A methionine on a strand of the copper chaperone PCu(A)C, from the Telluria group, stands out at this binding site, with other methionines and several arginines nearby. The designs facing it are 92-residue minibinders. All structures and outcomes here are computed, not measured: each effect comes from comparing predicted interfaces.

Target sequence, possibly one domain of the protein: MFAGAALTHSAVAAAGAKAEAKTEAAPQVEVSEAWVRGAVPQQRATGAFMRLRAGAPLRLVGASSPVAGRAEVHEMRMEGDIMRMRQIASLPIPAGETVQLRPGGYHIMLLELKRQPGAGERIPLRLEFEDAERRRFGVEVQAQVRALGAGP

Starting binder: GSSEESGERLLELLEAFGLDGFDPAKKFKAELKKAIKNKLKIKVKLTVYSDNTAEISVIFRDDDGDVVEAKVRFEFPREELEEFRRMFERLQ

Predicted starting complex, target first:
């Protein structure tokens, strides 16, 4: 008429060690509709354009391509009656917003072209991003070259 | 028509350098296209200033004999401006 002693379960607390189980990383940024403007003969620079969307705040901080000696992030904007193009250090990508790089706006300038991309060709681009903790990562995409004068 | 060919090459150059999608460039492009379509004699001028701003103008006489001038002003980083100038000179 005494109750049987219940053995305490030794719950070894999963103490303390934070397991960093990274099984599959979701895409940190979606890059879509990537394209490069076709260049006329002997042209040494051209633009690259795309749409960017991320679930967390990011900044686009750079780019590269094997077809160019270097690349820069640029902004075109009207100031008065002058269209100004400038290099910018980064382009913010707010969480959940689609940021568009487009002619007459933000874009990647491919500089010191080693050859002139032809219409229909696919050009590899590497994009460099920085997160809110200033950690950097790259994303590789293929951009389709669009012909000059191809309408809208 | 060499004037027609030069006008069309200027349109390509404007597109190649992104000078075709904002309001002053749209007006410039429209006037240039009208002149090309109507086979008008077109004079095109590029002026580059020491502060790296530049101006492209197109000049022609319309059907009434009036002089029409359309202009686009822009500023590029030095390297891109030099490339634009080089490509523009090839239109001569």
């Amino acid at each position: 008429m005494f109750a049987g002693a219940a053995l305490t379960h030794s719950a070894v607390a999963a103490a303390g060690a934070k397991a960093e189980a990274k099984t599959e990383a979701a895409p940190q940024v979606e890059v879509s509709e990537a394209w490069v403007r076709g260049a006329v003969p002997q042209q040494r620079a051209t633009g690259a354009f795309m749409r960017l969307r991320a679930g967390a705040p990011l900044r686009l901080v750079g780019a590269s391509s094997p077809v160019a000696g270097r690349a820069e992030v640029h902004e075109m904007r009207m100031e008065g009656d002058i269209m100004r193009m400038r290099q910018i250090a980064s382009l913010p990508i707010p969480a959940g917003e689609t940021v568009q790089l487009r002619p007459g706006g933000y874009h990647i300038m491919l500089l010191e072209l080693k050859r002139q991309p032809g219409a229909g060709e696919r050009i590899p681009l590497r994009l460099e991003f920085e997160d809110a903790e200033r950690r950097r990562f790259g994303v590789e995409v293929q951009a389709q070259v669009r012909a000059l004068g191809a309408g809208p | 028509g060499s004037s027609e060919e030069s006008g069309e090459r200027l349109l390509e150059l404007l597109e190649a350098f992104g000078l075709d999608g904002f309001d002053p460039a749209k007006k410039f492009k429209a006037e240039l296209k009208k002149a090309i379509k109507n086979k008008l004699k077109i004079k095109v001028k590029l002026t580059v200033y020491s502060d790296n701003t530049a101006e492209i103008s197109v000049i022609f006489r319309d059907d009434d004999g009036d002089v029409v001038e359309a202009k686009v002003r822009f500023e590029f980083p030095r390297e891109e401006l030099e490339e634009f100038r080089r490509m523009f000179e090839r239109l001569q």

That methionine is target M83. Each mutant is built on and compared with the parent sequence, meaning the best design so far. All substitutions are in the binder.

## Mutant 1

Q: How do A to K at position 16, P to G at 24 and E to R at 79 change binding?

A: They sharply erode predicted binding. In the parent sequence, binder A16 rests on target L148, binder P24 on target M78, and binder E79 forms a salt bridge with target R70. The mutant cannot be placed reliably. Arginine facing arginine could repel, but no substitution is isolated.

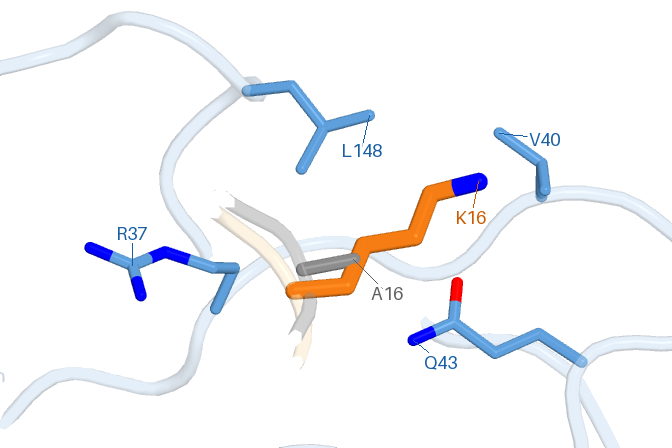
A to K at position 16 near target R37, Q43 and L148, with the old side chain gray, the new one orange and target residues blue. Each close-up shows one of several predicted models, with close polar atoms joined by dashes; only those that persist from model to model count as bonds in the text.

## Mutant 2

Q: Do E to Y at position 15, G to D at 18 and E to Y at 79 sacrifice binding strength?

A: No, predicted strength is about preserved, and the parent sequence stays. Binder D18 gains a salt bridge to target R37, while binder Y79 trades the bridge to target R70 for packing on L111 and E112. Binder Y15 packs against target G149 instead of hydrogen bonding to it. Gains and losses may cancel.

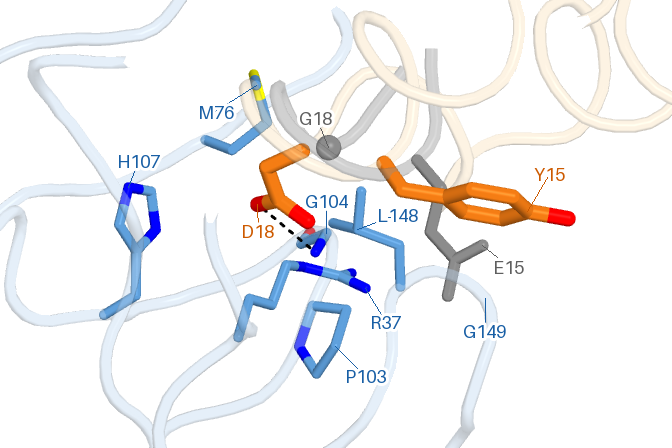
E to Y at position 15 and G to D at 18, near target R37, P103 and G149.

## Mutant 3

Q: True or false: would A to L at position 16, E to N at 75 and P to A at 77 favor binding?

A: False; they are predicted to disfavor it strongly. Binder E75 normally pairs its backbone with target M83 and M85 and its charge with R84, while binder P77 lies against target M85. No dependable complex emerges, so the cause is unresolved.

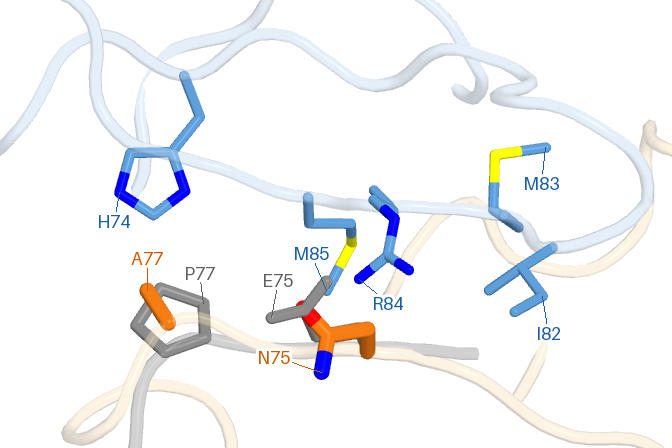
E to N at position 75 and P to A at 77, beside target M83, R84 and M85.

## Mutant 4

Q: Suppose F to M at position 76 were introduced. What would happen to binding?

A: It would likely improve, and this becomes the parent sequence. Both side chains, in the loop after the binder's third strand, pack on target M85; flexible methionine may fit more easily than a rigid ring. Elsewhere, binder A16 gains a backbone hydrogen bond to target Q43 and binder E80 reaches target M109, though hydrogen bonds to the backbone of target Q42 and A45 go.

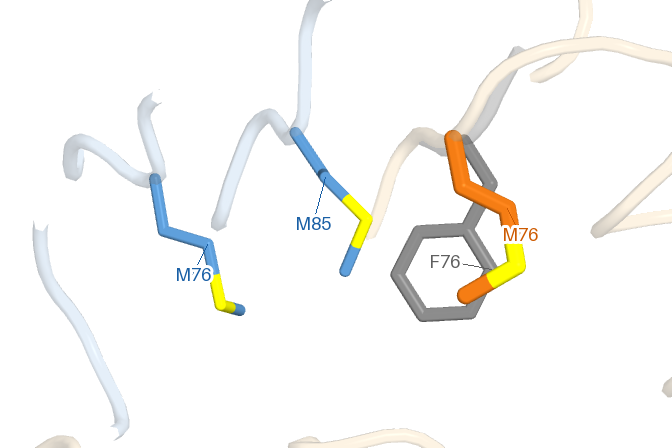
F to M at position 76, near target M76 and M85.

## Mutant 5

Q: What's the binding verdict on R to Y at position 73, E to K at 75 and E to Y at 80?

A: Unfavorable: weaker predicted binding. The backbone pairing survives, but binder Y73 loses the salt bridge to target D81, and binder K75 replaces bridges to target R84 and R86 with a positive charge beside R84. That mismatch may outweigh binder Y80's new packing on target A45 and M85.

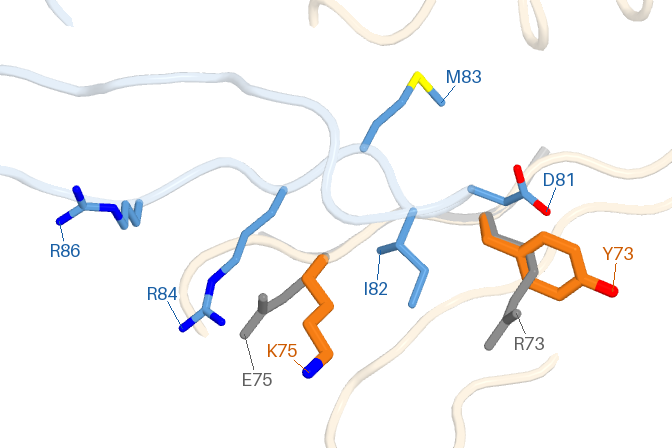
E to K at position 75 and R to Y at 73, beside target D81, R84 and R86.

## Mutant 6

Q: Is the mutant with R to Y at position 73, P to I at 77 and E to L at 79 a downgrade?

A: Yes, a large predicted downgrade. It removes the binder's charged partners for target D81 and R70 and alters the proline touching target M85. Its position on the target is too uncertain to say which matters.

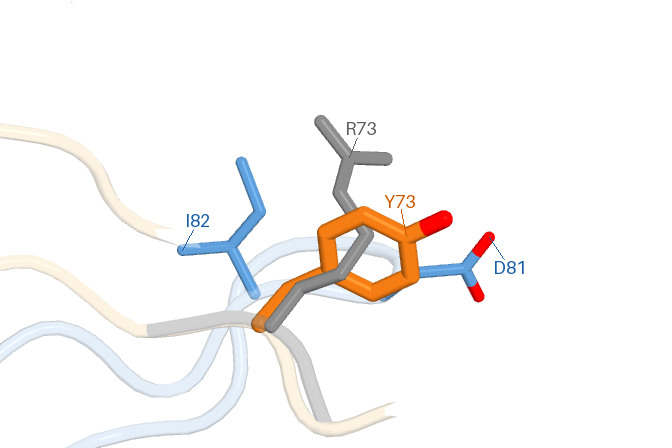
R to Y at position 73, near target D81 and I82.

## Mutant 7

Q: How does E to V at position 15 change binding?

A: It greatly erodes predicted binding. In the binder's first helix, valine keeps the backbone hydrogen bond to target R37 and packing on L148, but loses glutamate's hydrogen bond to the G149 backbone. Tyrosine, tolerated in mutant 2, also lacks that bond but still touches target G149, so reach may matter.

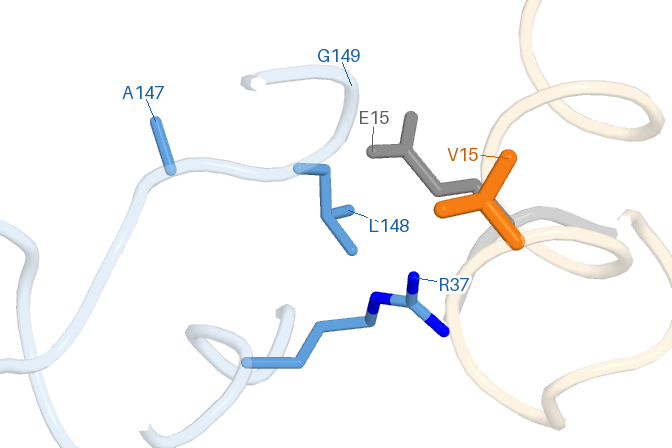
E to V at position 15, near target R37, L148 and G149.

## Mutant 8

Q: Do E to P at position 79, E to G at 80 and M to L at 87 sacrifice binding strength?

A: Yes, some predicted strength is sacrificed. Binder positions 79 and 80 lose their hold on target R70, M109 and L111, and binder L87 keeps target Q43 but not V40. Proline and glycine may also unsettle the binder's third helix.

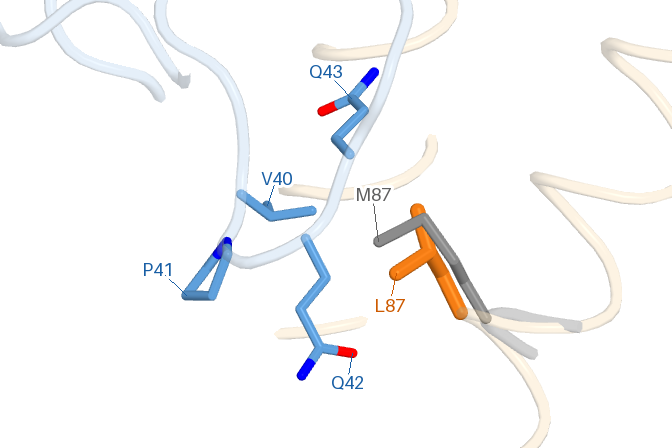
M to L at position 87, near target V40 and Q43.

## Mutant 9

Q: True or false: would E to K at position 15, M to L at 76 and E to Q at 83 favor binding?

A: False; predicted binding falls steeply, with no trustworthy arrangement to inspect. In the parent sequence these positions touch target R37, M85 and R44, respectively. Losing two acids near arginines could hurt, as could a branched side chain at binder position 76.

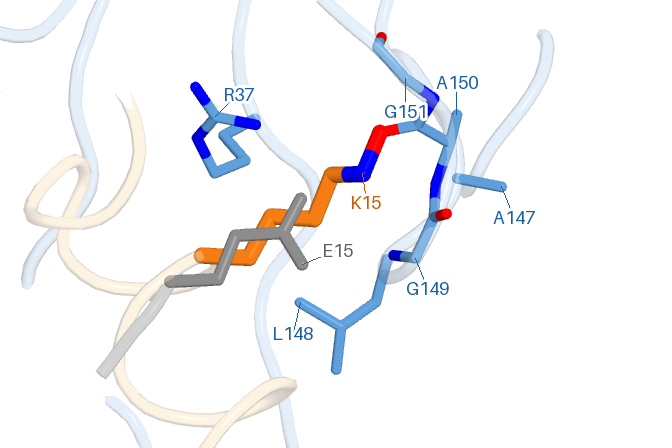
E to K at position 15, near target R37, L148 and G149.

## Mutant 10

Q: Suppose R to F at position 90 were introduced. What would happen to binding?

A: It would probably weaken greatly. Near the binder's end, arginine hydrogen bonds to target Q42, whereas phenylalanine only leans on it. Binder A16 and F17 also lose target Q43. This polar loop seems to prefer a hydrogen-bonding partner.

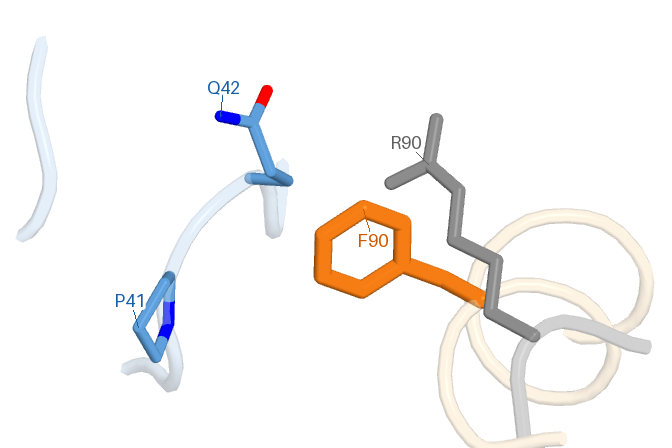
R to F at position 90, beside target P41 and Q42.

## Mutant 11

Q: What's the binding verdict on E to D at position 75, E to D at 80 and E to Q at 83?

A: Unfavorable: much weaker predicted binding. Binder D75 still bridges to target R84 but not R86. Binder D80 leaves target M109 and L111 and sits near the like-charged E72, and binder Q83 loses its hydrogen bond to the target R44 backbone. These chemically modest changes may add up.

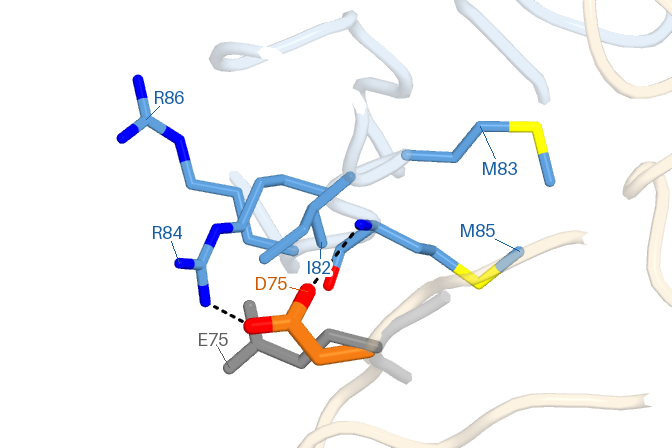
E to D at position 75, beside target R84, M85 and R86.

## Mutant 12

Q: Is the mutant with E to K at position 15, F to N at 22 and R to K at 73 a downgrade?

A: Yes, a severe one in the prediction. Binder K15 loses target G149, and binder A16 and F17 lose target Q43. Binder K73 keeps arginine's contacts, and binder N22 still touches target M78 and M83, though a small polar group probably suits methionines less than a ring does.

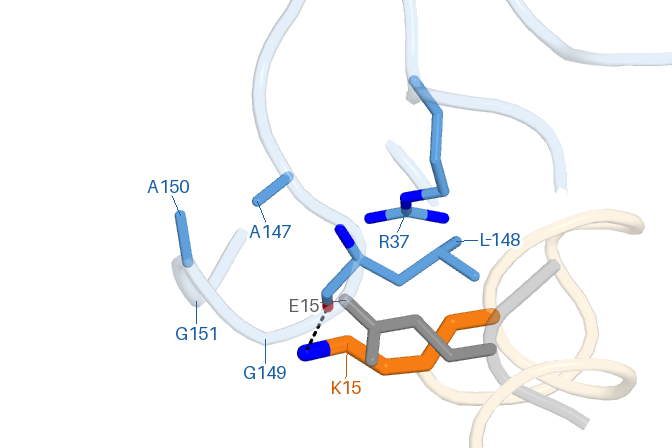
E to K at position 15, beside target R37, L148 and G149.

## Mutant 13

Q: How does R to S at position 73 change binding?

A: It erodes predicted binding. Serine keeps the backbone pairing with target M83 but loses the D81 salt bridge and the packing on D81 and I82. A long side chain therefore seems useful, although mutant 2 holds level without that bridge.

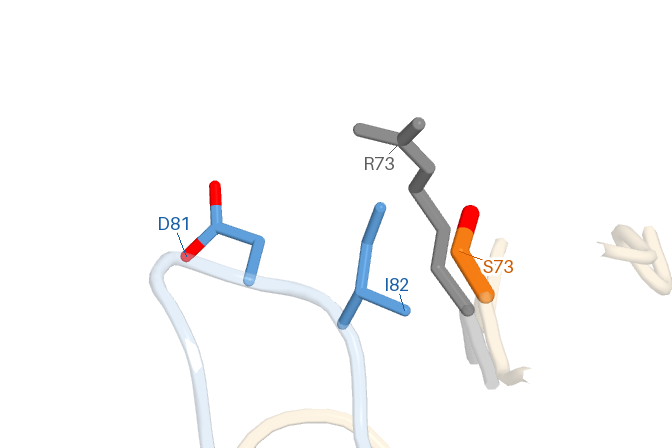
R to S at position 73, beside target D81 and I82.

## Mutant 14

Q: Do E to Q at position 15, T to R at 53 and R to Y at 73 sacrifice binding strength?

A: Yes, much predicted strength is sacrificed, and no binding mode is convincing. Binder T53 only grazes target R84, so arginine there might repel it. The other substitutions alter contact points for target G149 and D81, leaving the cause open.

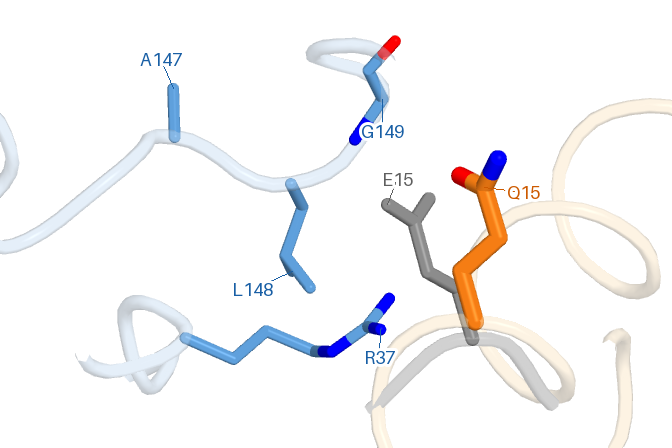
E to Q at position 15, near target R37 and G149.

## Mutant 15

Q: True or false: would E to Y at position 15, P to L at 24 and F to K at 74 favor binding?

A: False; predicted binding is about unchanged, and the parent sequence stays. Binder Y15 packs on target L148 and G149 but drops the R37 hydrogen bond. Binder L24 leaves target M78, while binder K74 still packs on target M83. New contacts elsewhere, including binder L13 on target V40, may compensate.

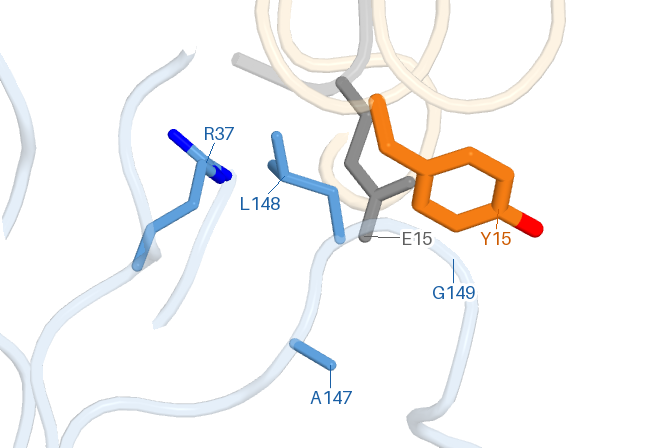
E to Y at position 15, near target R37, L148 and G149.

## Mutant 16

Q: Suppose G to S at position 21, E to L at 80 and E to D at 83 were introduced. What would happen to binding?

A: It would likely improve, and all three carry forward into the new parent sequence. Binder S21 adds a hydrogen bond to the target G104 backbone. Binder L80 meets target M109 and L111 as glutamate did, but with a nonpolar side chain that should suit them better. Binder D83 loses target Q43 yet keeps the hydrogen bond to R44. No substitution can take sole credit.

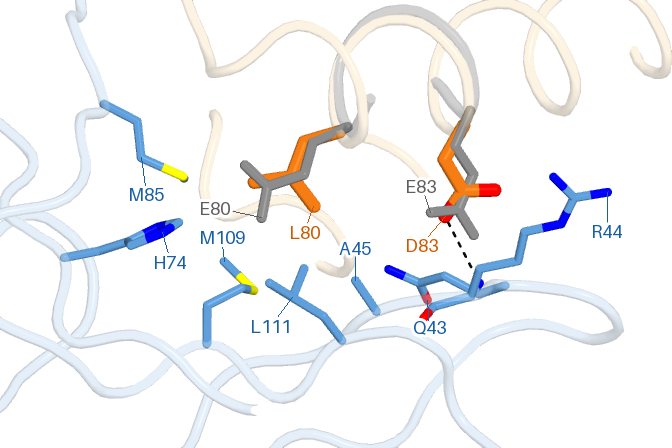
E to L at position 80 and E to D at 83, near target R44, M109 and L111.

## Mutant 17

Q: What's the binding verdict on F to V at position 17, M to A at 87 and R to T at 90?

A: Unfavorable: weaker predicted binding. The original side chains pack on or hydrogen bond to target Q42 and Q43. Their smaller replacements merely brush that loop, probably leaving it poorly covered.

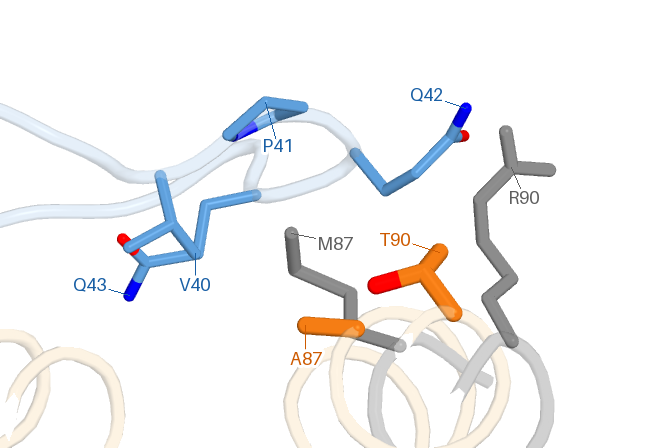
M to A at position 87 and R to T at 90, near target Q42 and Q43.

## What the target wants

The best design is mutant 16, confidently modelled and predicted to bind far better than the start. It carries G to S at position 21, F to M at 76, E to L at 80 and E to D at 83.

Final binder: GSSEESGERLLELLEAFGLDSFDPAKKFKAELKKAIKNKLKIKVKLTVYSDNTAEISVIFRDDDGDVVEAKVRFEMPRELLEDFRRMFERLQ

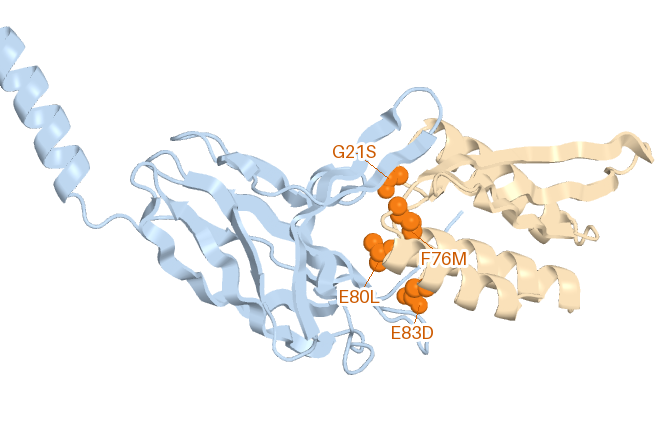
The final complex, with the target pale blue, the binder pale orange and side chains that differ from the start as orange spheres.

The predictions favor a binder strand paired with target M83 and M85, with arginine at binder position 73 for target D81 and I82, and glutamate at 75 for target R84. Nonpolar side chains cover the methionines: binder F22 on target M78 and M83, binder M76 on target M85, and binder L80 on target M109 and L111.

Around that core, the predictions favor glutamate, or perhaps tyrosine, at binder position 15 to reach target G149, and arginine at 90 to hydrogen bond with target Q42. Evidence from combined substitutions also supports binder S21 and D83 as partners for the target backbone, and bulk at 17 and 87 against target Q43.

The clearest things to avoid in the binder are valine at 15, serine at 73 and phenylalanine at 90, each predicted to weaken binding alone. Less certainly, the predictions disfavor new positive charges facing the target's arginines, and glycine or proline at the start of the binder's third helix.